# A minibinder for 5-hydroxyisourate hydrolase

A tyrosine near the C-terminus of the target, 5-hydroxyisourate hydrolase, met the first and third helices of an 86-residue minibinder. Nearby, the target offered a nonpolar patch of leucine and proline, bordered by histidines and an arginine. All structures and binding outcomes here were predicted by computation rather than measured.

Target sequence: MGRLTTHVLDTANGCPAAGMQLRLYRHAEALELLISTETNADGRVDQLLLSDDTFVAGRYQLHFDVAAYFRARGHALAEPAFLDVVTLAFGLADEPHYHVPLLVSPWSYSTYRGS

Starting binder sequence: SAEILRRLVDGFDRLFDRLGDAMARRAPAAVRRRLLARLEEQLERAERELARDPDNAELATAVRRLRKFVRDLRVVVERREEIDAQ

Predicted starting complex, target first:
Amino acid sequence: MGRLTTHVLDTANGCPAAGMQLRLYRHAEALELLISTETNADGRVDQLLLSDDTFVAGRYQLHFDVAAYFRARGHALAEPAFLDVVTLAFGLADEPHYHVPLLVSPWSYSTYRGS
Amino acid sequence: SAEILRRLVDGFDRLFDRLGDAMARRAPAAVRRRLLARLEEQLERAERELARDPDNAELATAVRRLRKFVRDLRVVVERREEIDAQ
């Protein structure tokens, strides 16, 4: 039993990161894609990334398409972009809720393990 | 203790989500700044807990990450204010 959620804020524009593509992978011997989705107007995803009935303890990765997001907003980024795909590798164990907040700009990002 | 850490993080998460929601609905600047101030107060509580238990590696790691996160959140709020002033 457990849940996984995320919430993305855009520090360069001072707003939620709406429409950012992201993918959740289970990391076993290789990466297995579980869900490919995008953030909504609030910078959240409309459905849980993992819900109580899909939750399996283990190793995971979230991949956030940061460069594509900022380019879509009109930012001129280098080629290749400094932050291209921001990848968070983490473990899920026995907590009822794991929350992954992300603050992101073209130059840096910040996160912590929420609940 | 693990219970103290969980309560601190839960409080922080609720305030972070409220700030993000306030930004999404373009709440007044005073509302956004009050929420940031409450996040800063939550960080102060976490700092005090660490001071009471300074050898707690898990708590120290969490506080270090929350410190950085609050600094970055301040940037988000300040950037929003700059844009609104244009």
């Amino acid at each position: 039993m457990g849940r996984l959620t995320t919430h993305v804020l855009d520090t360069a524009n001072g707003c939620p990161a709406a429409g950012m593509q992201l993918r959740l992978y289970r990391h076993a011997e290789a990466l297995e894609l579980l869900i490919s989705t995008e953030t909504n107007a609030d910078g959240r995803v409309d459905q849980l990334l993992l819900s109580d009935d899909t939750f399996v303890a283990g190793r995971y990765q979230l991949h956030f398409d940061v460069a594509a997001y900022f380019r879509a907003r009109g930012h001129a980024l280098a080629e290749p972009a400094f932050l291209d795909v921001v990848t968070l590798a983490f473990g899920l164990a026995d907590e009822p809720h794991y929350h992954v907040p992300l603050l992101v700009s073209p130059w840096s990002y910040s996160t912590y393990r929420g609940s | 203790s693990a219970e103290i850490l969980r309560r601190l993080v839960d409080g922080f998460d609720r305030l972070f989500d409220r700030l993000g929601d306030a930004m999404a609905r373009r709440a007044p600047a005073a509302v956004r700044r009050r929420l940031l101030a409450r996040l800063e107060e939550q960080l102060e509580r976490a700092e005090r807990e660490l001071a009471r238990d300074p050898d707690n590696a898990e708590l120290a790691t969490a506080v270090r990450r929350l410190r950085k996160f609050v600094r970055d959140l301040r940037v988000v709020v300040e950037r929003r204010e700059e844009i609104d002033a244009q």

That tyrosine was Tyr112, and the patch comprised Leu9, Pro101 and Leu103 on the target's strands. Each variant added one mutation to the baseline, the best binder up to that point, and was compared with it.

## A24W

Binder Ala24, on helix 1, rested against target Pro16 and Asp42. When it became tryptophan, computed binding went down sharply. The variant could not be placed reliably on the target, probably because the indole ring overfilled a space suited to a methyl group.

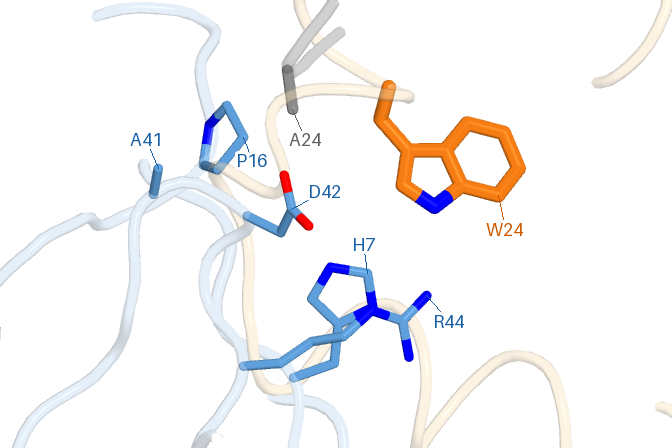
A24W laid onto the earlier pose near target Pro16 and Asp42, with the old side chain gray, the new one orange and target residues blue. The close-ups each come from a single predicted structure, whose polar contacts are dashed; the text follows the consensus of the predictions, so the two can differ.

## G20A

Binder Gly20, on helix 1, grazed target His7, Leu9 and Pro16. Mutation to alanine left predicted binding essentially unchanged, and glycine stayed. Ala20 only brushed His7, suggesting that a methyl group fitted but buried little useful surface.

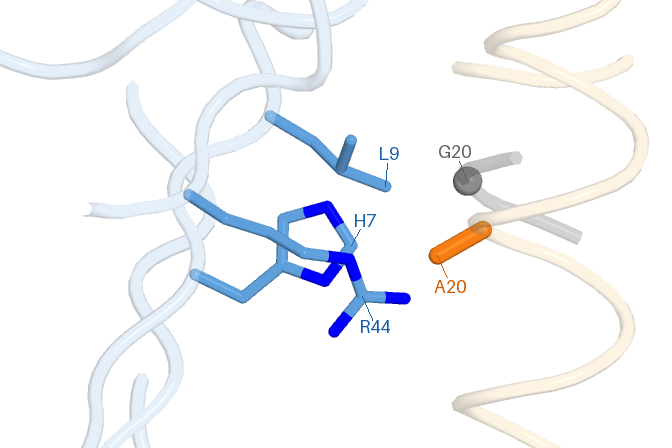
G20A with target His7, Leu9 and Arg44.

## F12Y

Tyrosine replaced binder Phe12, which leaned from helix 1 onto target Tyr112. The calculation disfavored this variant. Tyr12 held no lasting target contact, and binder Phe69 lost touch with target Pro101, Ser110 and Thr111. Accommodating the hydroxyl may have unsettled the neighboring rings.

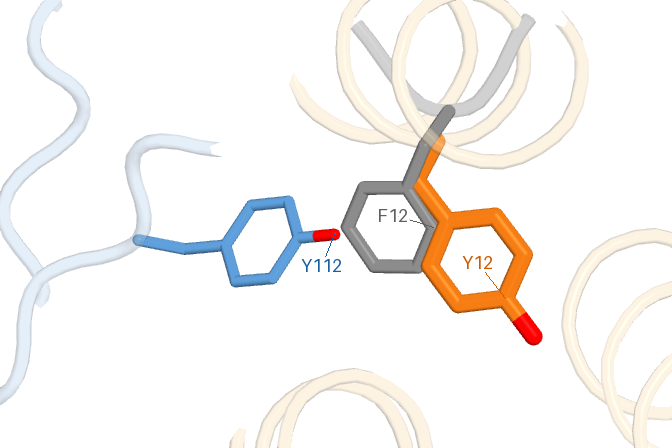
F12Y beside target Tyr112.

## D17E

Binder Asp17, on helix 1, hydrogen-bonded to target His7 and His99 and formed a salt bridge with Arg44. With glutamate there, predicted binding was stronger, and the variant became the baseline. Glu17 preserved those polar interactions and also lay against both histidines. Its extra methylene probably let the carboxylate reach its partners more comfortably.

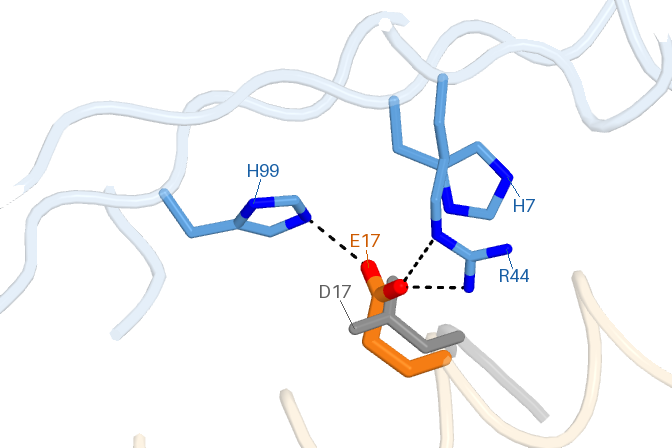
D17E among target His7, Arg44 and His99.

## F16H

Binder Phe16, on helix 1, covered target His7, Leu9 and Pro101 in the new baseline. Changing it to histidine had a strongly negative predicted effect. Only the Pro101 contact survived, so the smaller, more polar ring appeared to be a poor cover for this largely nonpolar surface.

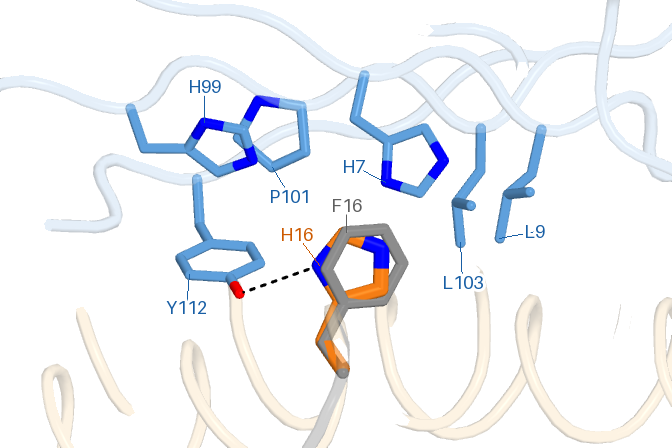
F16H with target residues including His7, Leu9 and Pro101.

## R80I

Binder Arg80, on helix 3, lay against target Gly14 and hydrogen-bonded to the backbone of Asn13 and Gly14. Isoleucine in its place weakened predicted binding. Ile80 still touched Gly14, but a hydrocarbon side chain cannot donate hydrogen bonds, which likely loosened the hold on this edge of the site.

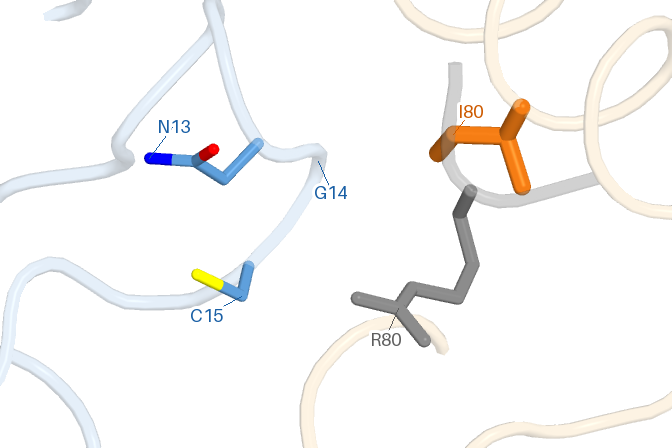
R80I beside target Asn13, Gly14 and Cys15.

## F69L

From helix 3, binder Phe69 spanned target Pro101, Leu103, Ser110, Thr111 and Tyr112. Mutation to leucine was expected to hurt binding greatly. Leu69 reached only Leu103 and Tyr112, and binder Leu66 lost its own contact with Tyr112. Hydrophobicity alone apparently could not replace a broad, flat ring.

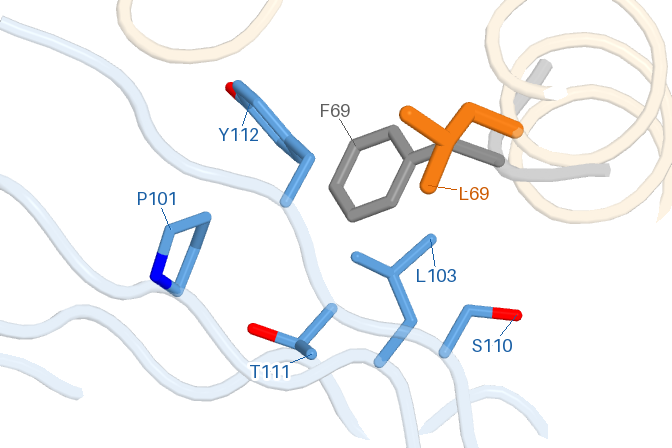
F69L with target Pro101, Leu103, Ser110, Thr111 and Tyr112.

## V76Q

Glutamine replaced binder Val76, which sat on helix 3 against target Thr11 and Gly14. Computed binding fell steeply. Yet Gln76 kept those contacts, reached target Leu9 and hydrogen-bonded to the target backbone at Asp10 and Cys15. These gains did not explain the result; crowding by the longer side chain, or the cost of stripping water from its amide, may have outweighed them.

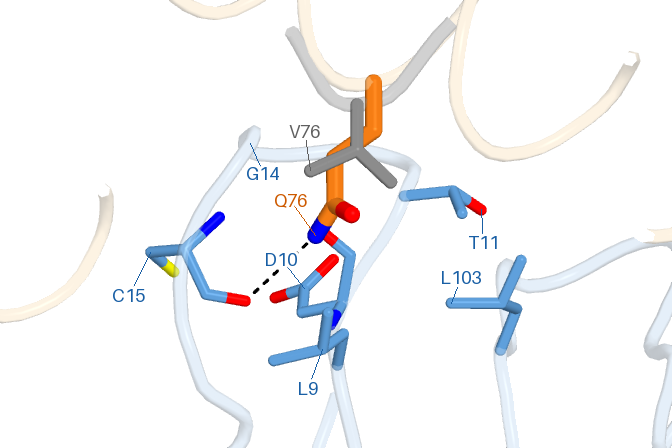
V76Q with target residues including Asp10, Thr11, Gly14 and Cys15.

## A62L

Binder Ala62, on helix 3, had no consistent contact with the target. Its mutation to leucine was favored by the calculation and joined D17E in the baseline. Leu62 did not engage the target either, so contacts offered no explanation. Better packing within the binder was one possibility.

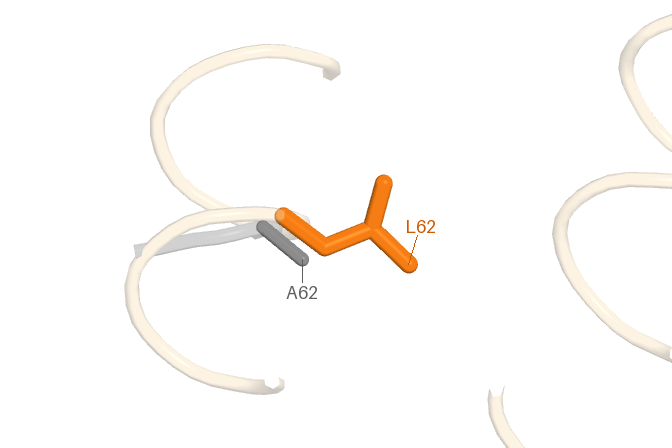
A62L, with no target residue close enough to draw.

## G20I

Binder Gly20, still skimming target His7, Leu9 and Pro16, was changed to isoleucine. Predicted binding was much weaker. Ile20 pressed against His7 and Leu9, but packing was lost between binder Glu17 and target His99, and between binder Ala24 and target Asp42. Where alanine had been tolerated, a larger, branched group probably wedged the helix away.

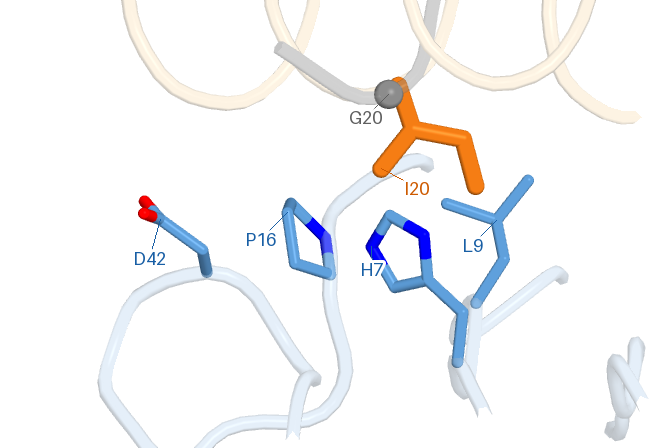
G20I near target His7, Leu9, Pro16 and Asp42.

## V76G

Glycine removed the side chain with which binder Val76 met target Thr11 and Gly14. Computed binding went up, and the mutation was carried forward with D17E and A62L.

Gly76 made only glancing contact with those residues. Binder Arg80 picked up a hydrogen bond to the backbone of target Asn13, while binder Arg79 lost one to that of Ala12. Taken with the glutamine result, this suggested that helix 3 settled more easily against the target loop with less bulk in between.

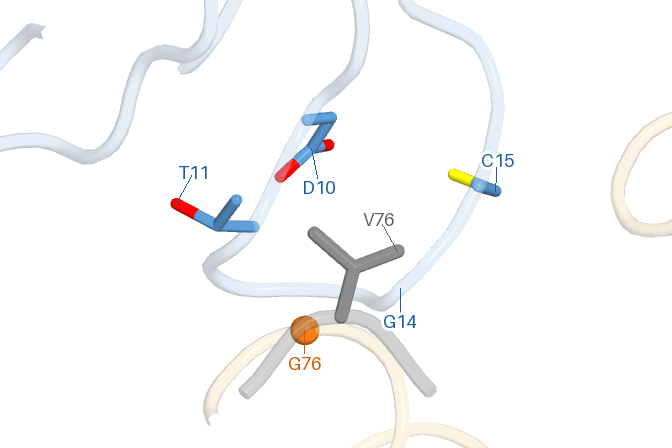
V76G beside target Asp10, Thr11, Gly14 and Cys15.

## F69Y

Tyrosine added a hydroxyl to binder Phe69, whose ring lay across target Pro101, Leu103 and Ser110 through Tyr112. The predicted effect was negative. Tyr69 touched all the same residues, leaving the cause unclear, although partly burying a hydroxyl without a hydrogen-bond partner could have carried a cost.

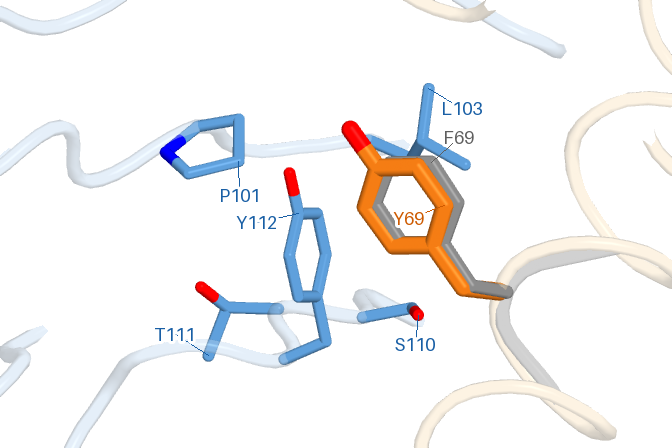
F69Y with target Pro101, Leu103, Ser110, Thr111 and Tyr112.

## R45K

Binder Arg45, on helix 2, made no sustained target contact. Exchanging it for lysine was neutral in the calculation, and the baseline stood. Lys45 also stayed out of the interface, and with the charge conserved, the target presumably encountered much the same surface.

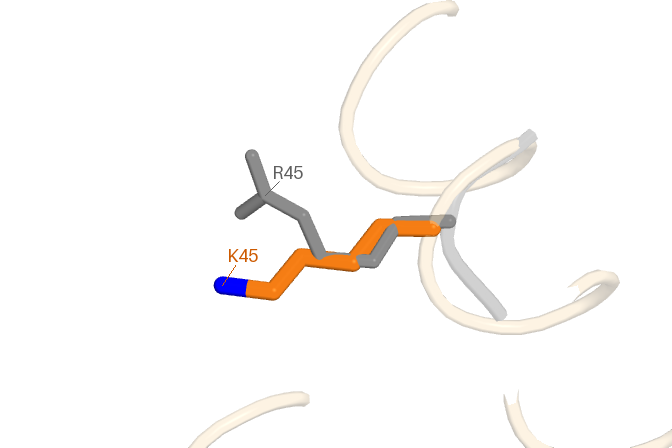
R45K, with no target residue near enough to show.

## E17L

Leucine replaced binder Glu17, the partner of target His7, His99 and Arg44. This variant was heavily disfavored by the calculation. Leu17 scarcely reached those residues, and the hydrogen bonds and salt bridge disappeared. This polar corner seemed to need the carboxylate, for which a nonpolar group of similar size was no substitute.

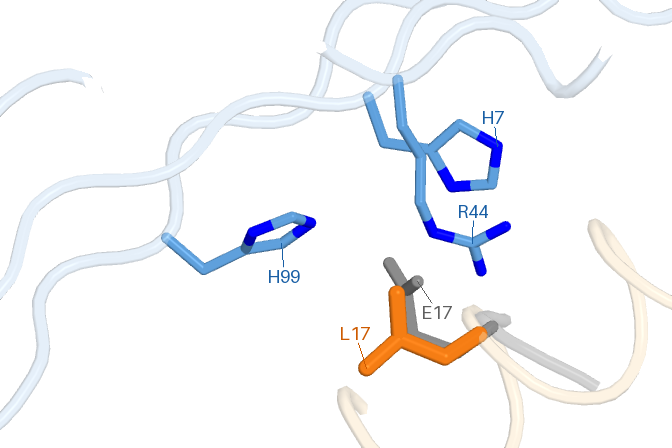
E17L among target His7, Arg44 and His99.

## D10G

Binder Asp10, on helix 1, hydrogen-bonded to the target's last residue, Ser115. With glycine there, computed binding held about level, and aspartate was retained. Gly10 hardly touched Ser115, but binder Asp13 formed a hydrogen bond to it, perhaps compensating.

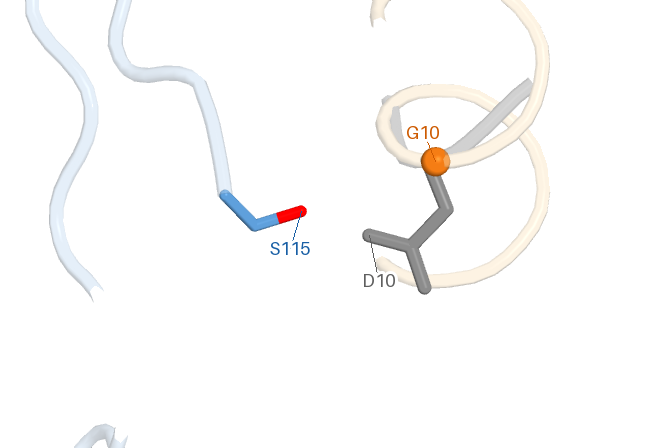
D10G beside target Ser115.

## F16I

Binder Phe16, now in contact with target His7, Leu9, Pro101 and Leu103, was mutated to isoleucine. Predicted binding dropped far below the baseline. Ile16 left that patch and met target Tyr112, which binder Phe12 ceased to touch. As neither histidine nor isoleucine had served, the position appeared to require both the reach and the nonpolar face of a phenyl ring.

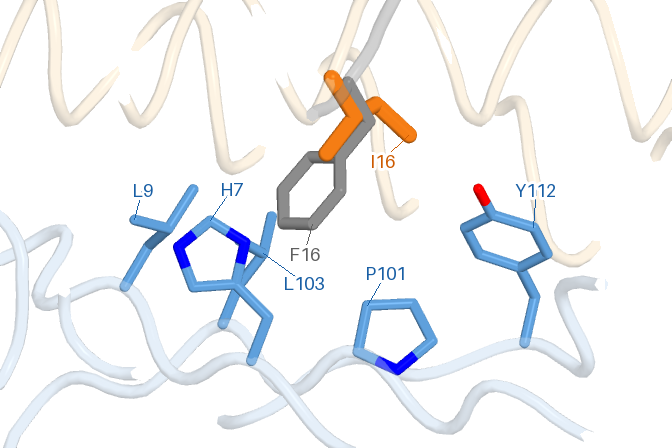
F16I with target His7, Leu9, Pro101, Leu103 and Tyr112.

## D10T

Threonine took the place of binder Asp10, the hydrogen-bond partner of target Ser115. It was expected neither to help nor to hurt, and was not kept. Thr10 merely brushed Ser115, while a salt bridge appeared between binder Arg6 and target Glu95. As with glycine, the original hydrogen bond seemed dispensable or easily offset.

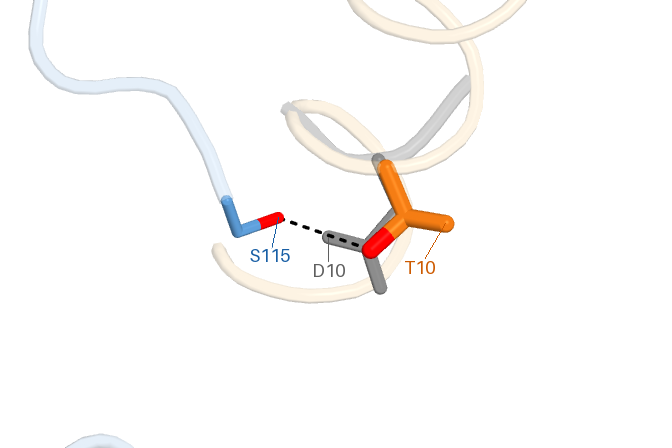
D10T beside target Ser115.

## E17D

Binder Glu17, engaged with target His7, His99 and Arg44, was returned to aspartate. Computed binding went down. Asp17 kept the His7 hydrogen bond and the Arg44 salt bridge, but lost the bond to His99 and the packing against both histidines. This supported the inference that length mattered as well as charge.

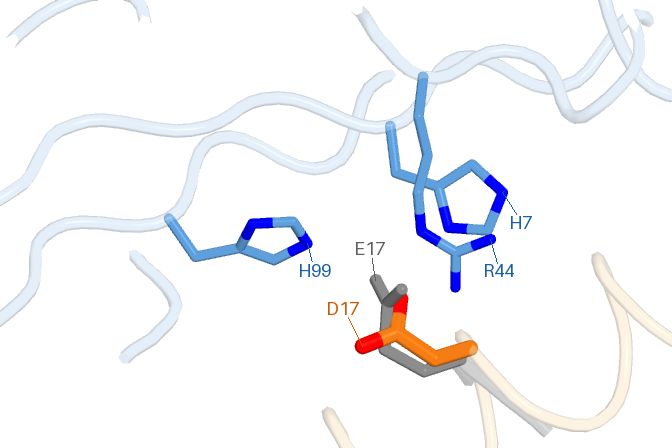
E17D among target His7, Arg44 and His99.

## I4T

Binder Ile4, near the start of helix 1, had no persistent target contact. Mutation to threonine had no appreciable predicted effect, and the baseline was kept. Thr4 likewise stayed clear of the interface, which probably explained the tolerance.

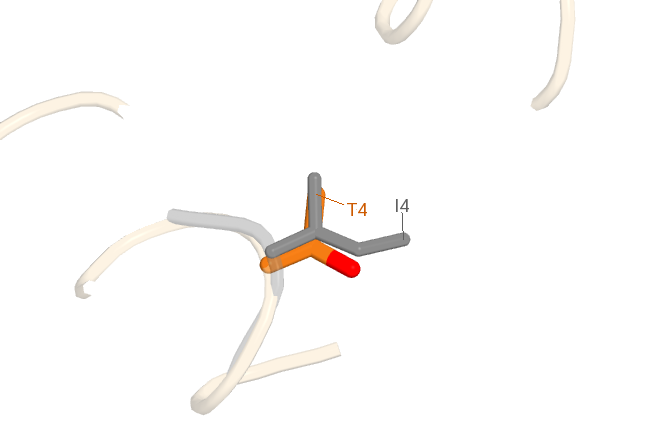
I4T, with no target residue close enough to appear.

## The resulting binder

The best design carried D17E, A62L and V76G. Its predicted binding was far stronger than that of the starting binder, and its interface was modelled with confidence.

Final binder sequence: SAEILRRLVDGFDRLFERLGDAMARRAPAAVRRRLLARLEEQLERAERELARDPDNAELATLVRRLRKFVRDLRVGVERREEIDAQ

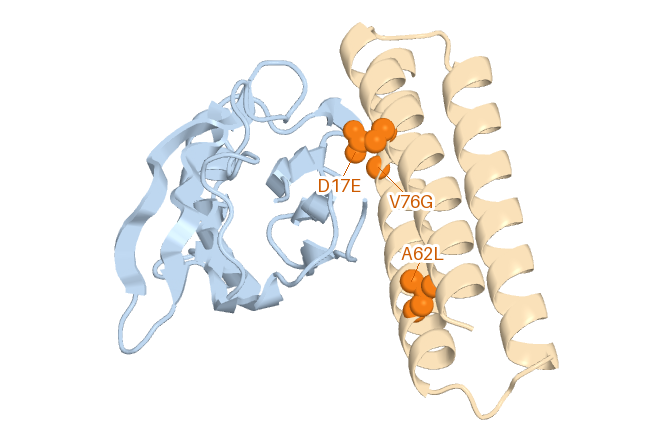
The whole final complex, with the target pale blue, the binder pale orange and the side chains that differ from the start as orange spheres.

## What this target wanted from a binder

The predictions favored phenylalanine at binder positions 16 and 69, together covering target Leu9, Pro101 and Leu103, and at position 12 against target Tyr112. Beside this nonpolar core, they preferred glutamate at position 17, long enough to engage target His7 and His99 while pairing with Arg44. At the edge, they favored arginine at position 80, donating hydrogen bonds to the target backbone.

Where the helices approached the target closely, the calculation preferred small binder residues: glycine or alanine at 20, alanine at 24 and glycine at 76. Leucine at 62 was favored without steady target contact, while positions 4, 10 and 45 tolerated the mutations tried. The changes to avoid, by these predictions, were shrinking the phenyl rings or making them more polar, shortening or removing the acid at 17, replacing the donor at 80 with a hydrocarbon, and adding large side chains at 20, 24 or 76.